The target is a bacterial ferritin, an iron-storage protein, with the sequence: MLKTEMIDKLNEQMNLELYSSLLYQQMSAWCSYHSFEGAAAFLRRHAQEEMGHMQRLFDYMADTGSLPRINATESPFAEYASLDELFRATYEHEQHISQKINELAHAAMTSQDYATFNFLQWYVAEQHEEEKLFKSVIDKLSLAGNTGEGLYIIDKELSTLDAQS

The starting design is an 87-residue minibinder: QGESEAAIDIIFEELEELYEEQRKFYRYFYQKYQDIAENDDDDDDDTRAELEELFEEFEKQDKKYEKMFQEIYQEFQEEYEKYERNN

Folding the sequences together gives this model.
């Protein structure tokens, strides 16, 4: 059974994953509004993946005898000057999530909560892949420059990027 | 059973040491970056070259730490499987 301090930390992380899902869903709306339908599809898929990340924590807490608590979230930021700015925000957000996951894994380690440390290793590996994915998008946008041709090509690539997960 | 817990605790000590080494490297990198940026002809070709070399070294070391963490996590997984079977 989980200790109270670990329950609180896991619940905070679960709600952060929920916020991530809402953030990416909001960003997808911005993309669609500005005619970036490939980016919109990519972010909608990723919003669903983040909901899965939330669900995995929810289930772990429930399976270990805790009551998961879904809290109110802040409204996601909805205004971006460009697709580049939007994707830089996604990468910064993923780096923040990675920091929080590493802090949580370290807390499990210091409390000798072996089962929770083992459970969190999936998140550690997942965040490595998330950071690589969003970094690759930023790099592609940088290569495309601010040209309509480049943005069109990148938007087409985003429509199928990571769709096979 | 008590042997598996002791083995995991040793692995956790190794992880803590590696975390500390990584944090020391990141502090070193950040200090080097600040020193180069504050010497402060940001348009200078020599400054840009120094920053490029620093970021290349950072990426190389960061990948090295990633590999070291992966190896220790694998050791943890092996010992945790023994612990789980006995508990």
């Amino acid at each position: 059974m989980l200790k109270t301090e670990m329950i609180d930390k896991l619940n905070e992380q679960m709600n952060l994953e929920l916020y991530s899902s809402l953030l990416y869903q909001q960003m997808s709306a911005w993309c669609s509004y500005h005619s970036f339908e490939g980016a919109a599809a990519f972010l909608r898929r990723h919003a669903q993946e983040e909901m899965g990340h939330m669900q995995r924590l929810f289930d772990y807490m429930a399976d270990t005898g805790s009551l998961p608590r879904i809290n109110a979230t802040e409204s996601p930021f909805a205004e971006y000057a460009s697709l580049d700015e939007l994707f830089r925000a996604t990468y910064e957000h993923e780096q923040h999530i990675s920091q929080k996951i590493n802090e949580l894994a370290h807390a499990a380690m210091t409390s000798q909560d072996y089962a929770t440390f083992n459970f969190l290793q999936w998140y550690v590996a997942e965040q490595h892949e998330e950071e690589k994915l969003f970094k690759s998008v930023i790099d592609k946008l940088s290569l495309a420059g601010n040209t309509g041709e480049g943005l069109y090509i990148i938007d087409k690539e985003l429509s199928t990027l990571d769709a096979q997960s | 059973q008590g042997e598996s817990e002791a083995a995991i605790d040793i692995i956790f000590e190794e992880l803590e040491e590696l975390y500390e080494e990584q944090r020391k490297f990141y502090r070193y990198f950040y200090q080097k970056y600040q020193d180069i940026a504050e010497n402060d002809d940001d348009d200078d070709d020599d400054t840009r070259a120094e920053l490029e070399e620093l970021f290349e070294e950072f990426e190389k070391q960061d990948k090295k730490y990633e590999k070291m963490f992966q190896e220790i996590y694998q050791e943890f997984q092996e010992e945790y499987e023994k612990y789980e079977r006995n508990n």

The site of interest is a largely helical stretch of ferritin running from Arg88 to Ser142, with Gln112 in a loop. Every residue named with a number of 88 or higher belongs to ferritin, and every lower one to the binder, which has two helices joined by a loop. All structures and outcomes here come from computation, not from an assay. Each round alters the parent sequence, meaning the best design so far, and is compared with it. The starting design cannot be placed reliably on ferritin, so its residues have no known partners.

Round 1 makes three substitutions in the first helix: p.Glu5Ile, p.Asp9Ala and p.Phe12Leu. Two acids become nonpolar, and an aromatic ring becomes a branched chain. The variant is predicted to bind more weakly and is discarded. Its placement is as uncertain as the parent's, so contacts cannot explain the difference.

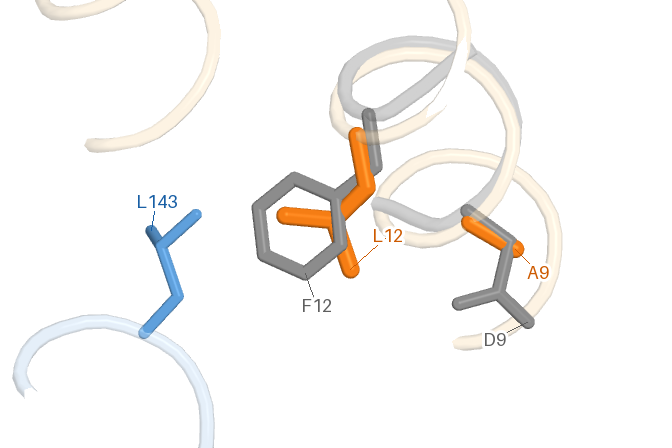
The substitutions p.Phe12Leu and p.Asp9Ala with ferritin Leu143; in all close-ups, old side chains are gray, new ones orange and target residues blue. Only one of the repeated predictions is pictured each time, with dashes for its possible hydrogen bonds; the description keeps to bonds found in a majority of the models.

Round 2 pairs p.Phe12Met with p.Gln77Gly in the second helix, neither position having an assigned partner. Predicted affinity is lower, and the parent stays. No definite interface appears. Glycine tends to destabilize helices, which may contribute, but the two effects cannot be separated.

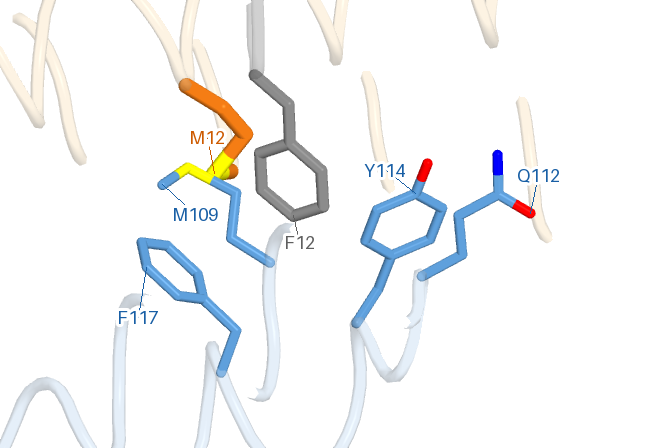
The substitution p.Phe12Met with ferritin Met109, Gln112, Tyr114 and Phe117.

Round 3 puts polar side chains at three positions without known contacts: p.Ile8Gln in the first helix, and p.Glu66Arg and p.Tyr73Glu in the second. The calculation disfavors the set, and it is dropped. The binder still has no settled position; giving up two hydrophobic side chains is one possible cost.

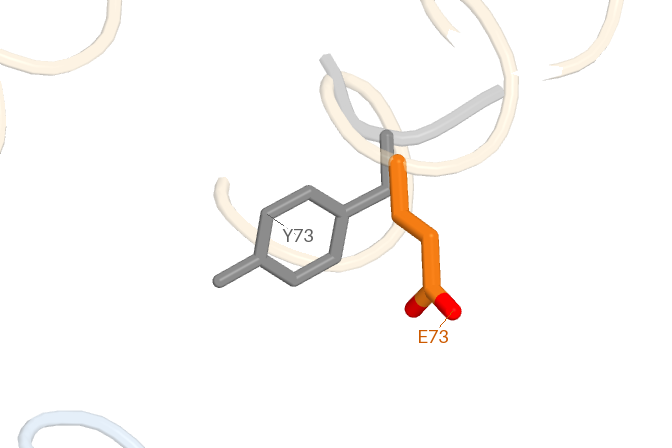
The substitution p.Tyr73Glu, with no ferritin residue near enough to draw.

Round 4 tests p.Gln22Met, exchanging a first-helix amide with no known partner for a nonpolar chain of similar length. Predicted affinity is essentially unchanged. Met22 has no dependable contact either, and it is not kept.

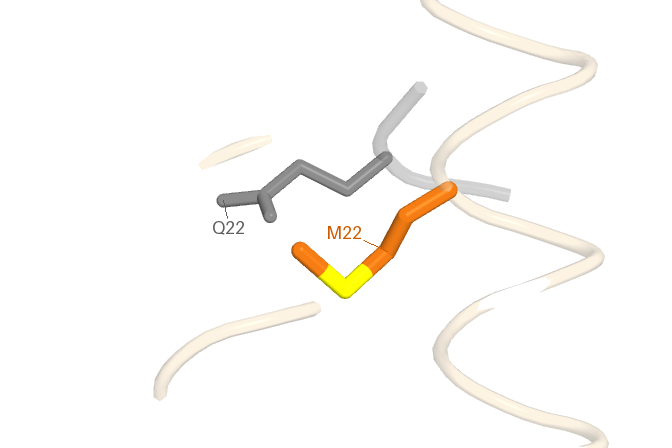
The substitution p.Gln22Met, with no ferritin residue in range.

Round 5 moves one residue along to p.Arg23Tyr, replacing a positive charge, also unassigned, with an aromatic ring. The calculation has no real preference, so the parent remains. On this background, the tyrosine does not suffice to locate the binder.

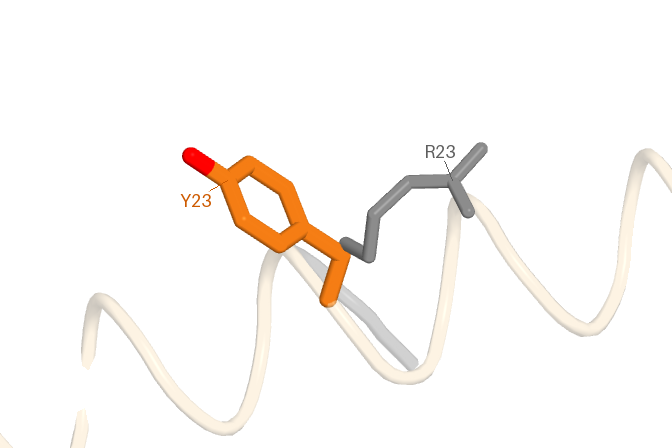
The substitution p.Arg23Tyr, with no ferritin residue close by.

Round 6 tries p.Glu66Ile, turning a second-helix acid without a known partner into a branched hydrocarbon. This variant is predicted to bind more tightly and becomes the parent sequence. The binder now takes a definite position, with Ile66 against ferritin His128. Isoleucine can plausibly cover the histidine ring without the cost of stripping water from a charge. That would also fit the absence of a gain with Arg66 in round 3, although other substitutions accompanied it.

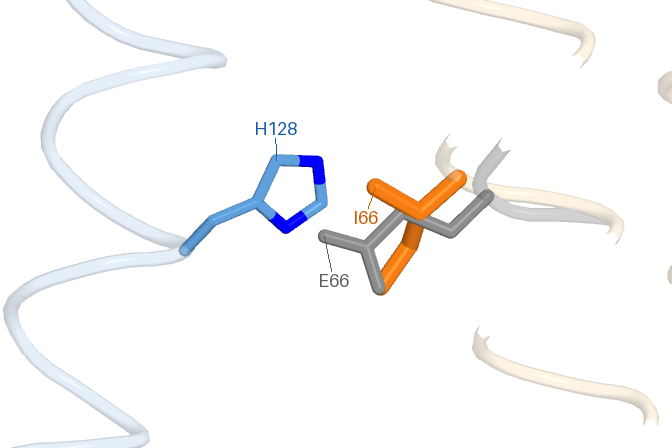
The substitution p.Glu66Ile with ferritin His128.

Round 7 combines p.Glu5Asp and p.Phe76Arg. In the parent, Glu5 lies against ferritin Tyr114, while Phe76, in the second helix, rests on Phe117 and Asn118. Predicted affinity is far lower, and the pair is rejected. The binder loses its defined placement. Putting a charge where a ring meets ferritin's phenylalanine is the likelier cause, though the shorter acid at position 5 may share in it.

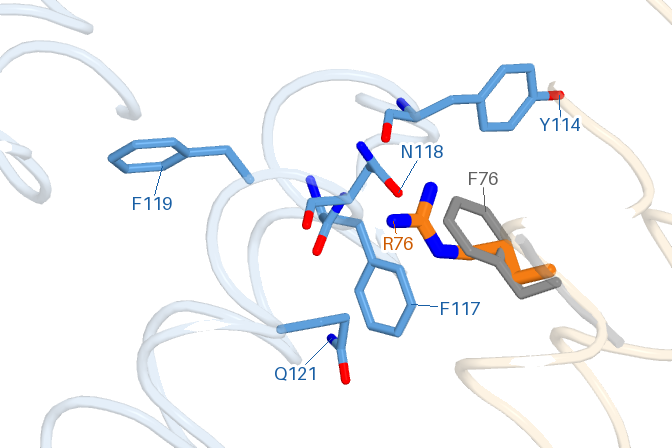
The substitution p.Phe76Arg with ferritin Tyr114, Phe117, Asn118, Phe119 and Gln121.

Round 8 brings together p.Glu16Phe, p.Arg23Tyr and p.Tyr80Leu. In the first helix, Glu16 hydrogen bonds to ferritin His106 and touches Met109, while Arg23 has no lasting partner. In the second, Tyr80 contacts ferritin Tyr114, Ala115 and Asn118. The calculation strongly favors this variant, and all three substitutions pass into the parent sequence.

Phe16 now covers ferritin Met109 and Thr110, Tyr23 lies along Asn102, Glu103 and His106, and Leu80 retains Tyr114 and Asn118. The binder also shifts. Phe12 reaches ferritin Gln112, Tyr19 reaches Ala105, and Glu20 takes over the hydrogen bond to His106. Three contacts disappear: Glu5 with Tyr114, Asp9 with Gln112 and Leu15 with Met109. Broader aromatic coverage of the ferritin helix probably helps, but no single substitution can take the credit. Tyr23 made no difference in round 5, so any benefit it brings seems to depend on the rest of the sequence.

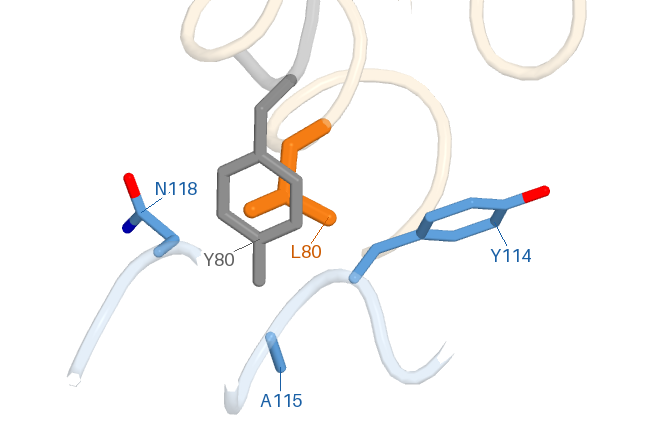
The substitution p.Tyr80Leu with ferritin Tyr114, Ala115 and Asn118.

Round 9 applies p.Phe12Met, p.Tyr19Ser and p.Ile66Met. Phe12 sits among ferritin Met109, Gln112, Tyr114 and Phe117. Tyr19 touches Ala105, His106, Met109 and Phe117, and hydrogen bonds to the backbone of Asn102. Ile66 no longer has a persistent contact in this parent. The variant is predicted to bind much more weakly and is set aside. No reliable complex remains. Both rings converge on ferritin Met109 and Phe117, so their removal probably uncovers a shared hydrophobic patch that serine, especially, is too small to fill.

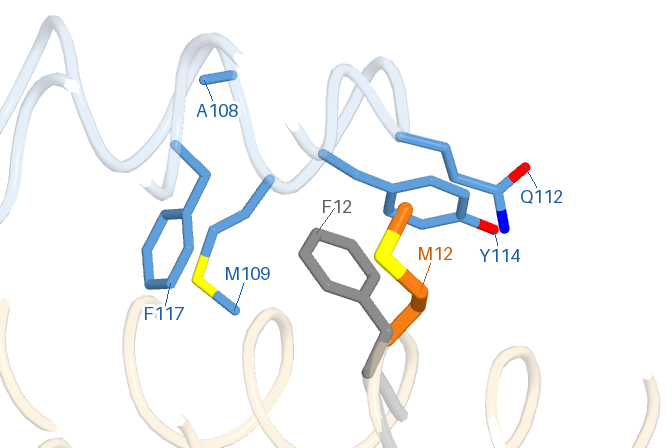
The substitution p.Phe12Met with ferritin Ala108, Met109, Gln112, Tyr114 and Phe117.

Round 10 consists of p.Glu20Met, p.Phe69Asp and p.Gln77Glu. Glu20 and Gln77 hydrogen bond to ferritin His106 and Asn118, respectively, and Phe69 of the second helix leans on Phe117 and Gln121. Predicted affinity falls sharply, so the parent stands. The binder's position becomes uncertain, and each change offers a possible reason. Methionine cannot replace the acid's hydrogen bond, aspartate brings a charge to an aromatic surface, and glutamate lacks the amide's hydrogen bond donor.

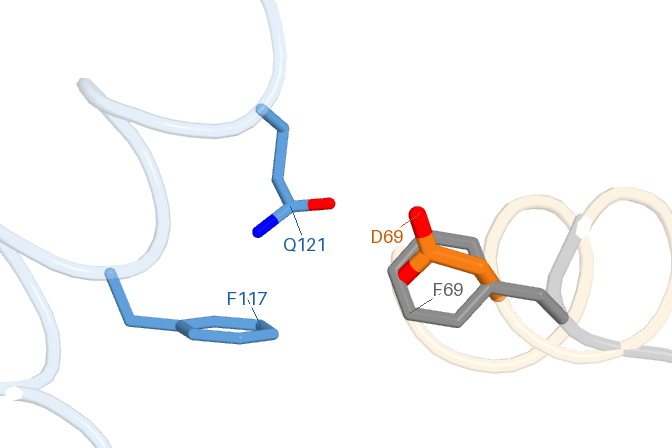
The substitution p.Phe69Asp with ferritin Phe117 and Gln121.

Round 11 tests p.Tyr23Gln, p.Tyr33Ser and p.Phe76Ile. Tyr23 contacts ferritin Asn102, Glu103 and His106; Tyr33, late in the first helix, contacts Tyr91 and Gln95; and Phe76 contacts Tyr114, Phe117 and Asn118. The set is heavily disfavored by the calculation and goes no further. The modelled interface is no longer dependable. Three flat rings vanish from widely spaced points, which likely removes too much contact surface, though their individual shares are unknown.

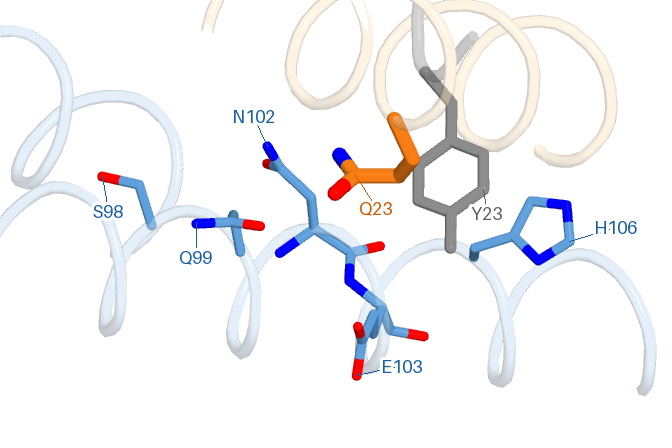
The substitution p.Tyr23Gln with ferritin Ser98, Gln99, Asn102, Glu103 and His106.

Round 12 joins p.Ile8Met and p.Tyr30Gly in the first helix with p.Asp42Glu in the loop. Ile8 touches ferritin Tyr114, and Asp42 forms a salt bridge with Arg88. Tyr30 spans Gln95, Ser98, Gln99 and Glu131, hydrogen bonding to the last. Much weaker binding is predicted, and none of the three is retained. The variant cannot be docked with confidence. Since the other two changes preserve chemical character, suspicion falls on glycine, which removes ring and hydroxyl and may loosen the helix.

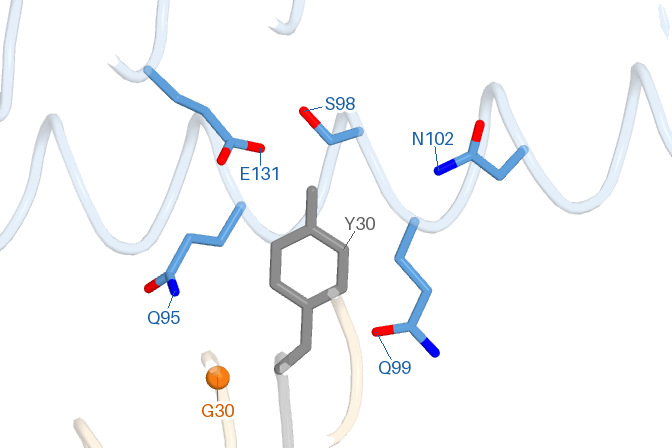
The substitution p.Tyr30Gly with ferritin Gln95, Ser98, Gln99, Asn102 and Glu131.

Round 13 makes the single substitution p.Leu80Met, where leucine rests against ferritin Tyr114 and Asn118. Predicted affinity is much lower, and leucine stays. With methionine the binder has no reliable placement. Size alone is a poor explanation, because an earlier parent held its position with the larger tyrosine. Methionine's flexibility may matter, but the contacts do not account for so large an effect.

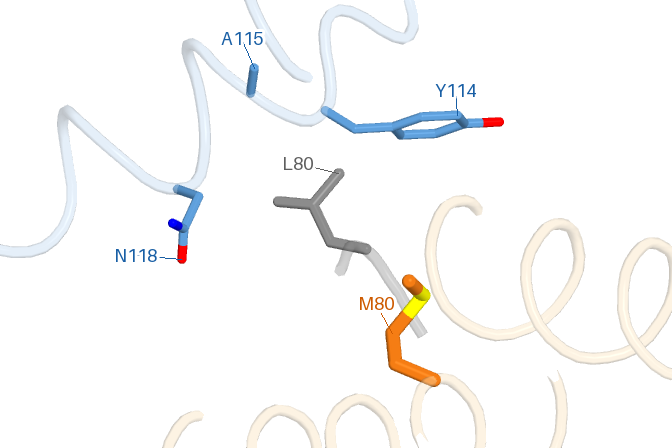
The substitution p.Leu80Met with ferritin Tyr114, Ala115 and Asn118.

Round 14 couples p.Tyr30Asp with p.Ile66Met. Tyr30 lies across ferritin Gln95, Ser98 and Gln99 and hydrogen bonds to Glu131, while Ile66 has no regular partner. The calculation strongly disfavors the pair, leaving the parent in place. Again no trustworthy interface emerges. Like glycine, aspartate cannot supply the ring or hydroxyl, and it may also repel Glu131. Met66 is never tested alone, however, so it could contribute here and in round 9.

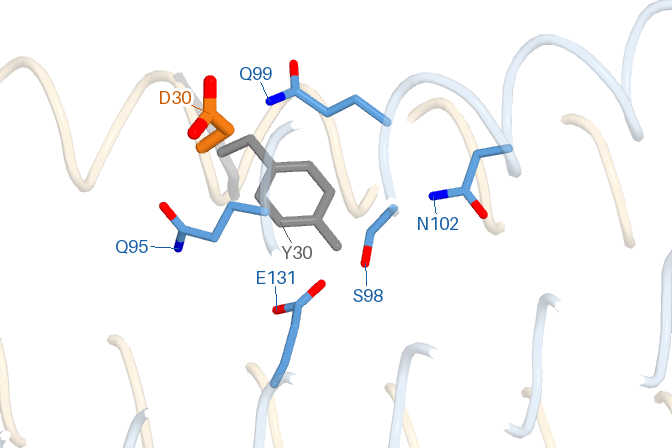
The substitution p.Tyr30Asp with ferritin Gln95, Ser98, Gln99, Asn102 and Glu131.

Round 15 examines p.Asp62His in the second helix, where the aspartate hydrogen bonds to ferritin His128. The variant is predicted to bind about as tightly as the parent and is not adopted. His62 preserves the hydrogen bond and also presses against His128. Either side chain apparently meets the polar need, and an added contact does not guarantee a gain.

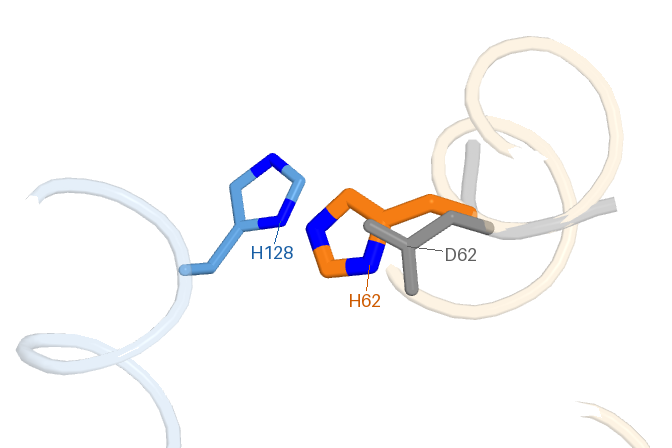
The substitution p.Asp62His with ferritin His128.

Round 16 introduces p.Tyr73Val and p.Gln77Met, one turn apart in the second helix. Tyr73 hydrogen bonds to both the backbone and the side chain of ferritin Asn118 and touches Gln121; Gln77 also hydrogen bonds to Asn118. Predicted affinity drops steeply, and the parent is kept. The binder's placement is lost. Neither new side chain is a good hydrogen bonding partner, so the likely cost is leaving Asn118 unsatisfied.

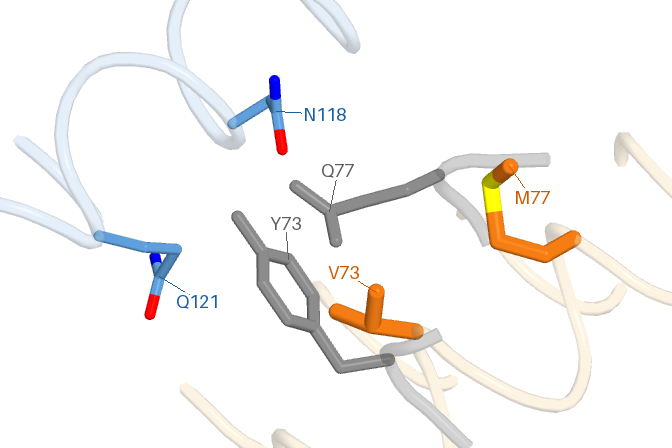
The substitutions p.Tyr73Val and p.Gln77Met with ferritin Asn118 and Gln121.

Round 17 combines p.Tyr33Trp with p.Asp62His. Tyr33 contacts ferritin Tyr91 and Gln95, and Asp62 hydrogen bonds to His128. The pair is predicted to bind more tightly, and both substitutions enter the parent sequence. Trp33 keeps the tyrosine's partners and extends to ferritin Lys135, while His62 behaves as in round 15. Elsewhere, Glu59 gains a hydrogen bond to His128, and Glu52 forms a salt bridge with Lys135, though it also approaches the like-charged Asp139. Because His62 alone was neutral, the larger indole ring probably drives the gain, either by itself or in concert with the histidine.

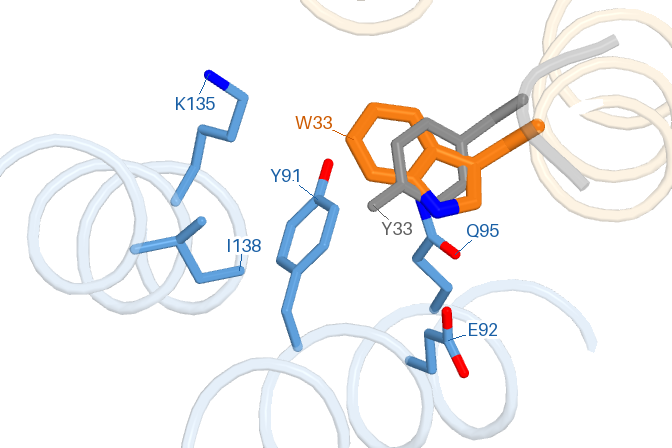
The substitution p.Tyr33Trp with ferritin Tyr91, Glu92, Gln95, Lys135 and Ile138.

That variant is the best design overall. It carries p.Glu16Phe, p.Arg23Tyr, p.Tyr33Trp, p.Asp62His, p.Glu66Ile and p.Tyr80Leu, has a confidently modelled interface, and is predicted to bind far more tightly than the starting design.

Its sequence is: QGESEAAIDIIFEELFELYEEQYKFYRYFYQKWQDIAENDDDDDDDTRAELEELFEEFEKQHKKYIKMFQEIYQEFQEELEKYERNN

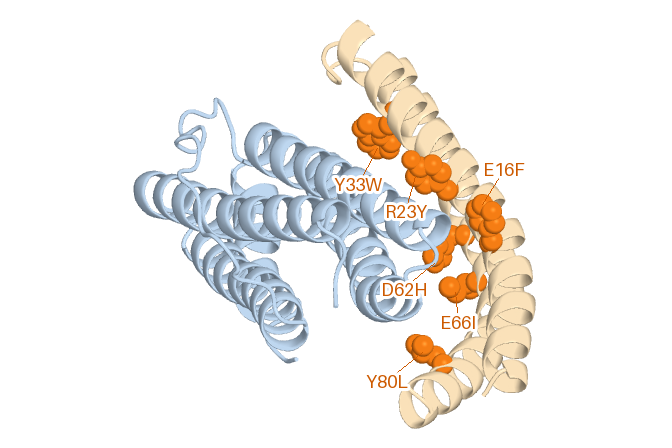
The whole final complex, with ferritin pale blue, the binder pale orange and the side chains that differ from the start as orange spheres.

Against this ferritin, the predictions favor two helices presenting a long, largely aromatic face. At one end, binder Phe12, Phe16, Tyr19, Phe69 and Phe76 cover the patch formed by ferritin Met109, Tyr114 and Phe117, with Ile8 and Leu80 at its edge. Further along, Tyr23 lies over ferritin Asn102 and His106, Tyr30 spans Gln95 to Gln99, and tryptophan at position 33 reaches from Tyr91 to Lys135. Binder Phe55 and Phe58 add contacts around ferritin Tyr91 and His128, respectively, but are untested.

The favored designs also give ferritin's polar groups partners: Glu20 for His106, Tyr30 for Glu131, Tyr73 and Gln77 for Asn118, aspartate or histidine at position 62 for His128, and Glu52 for Lys135. At position 66, isoleucine is preferred to the starting glutamate, even though its direct contact does not persist.

The calculations argue against replacing the interface rings with small or charged side chains, removing the hydrogen bonding groups around ferritin Asn118, and putting methionine at position 80. Only the last of these rests on an isolated substitution; the others are inferred from changes made in groups.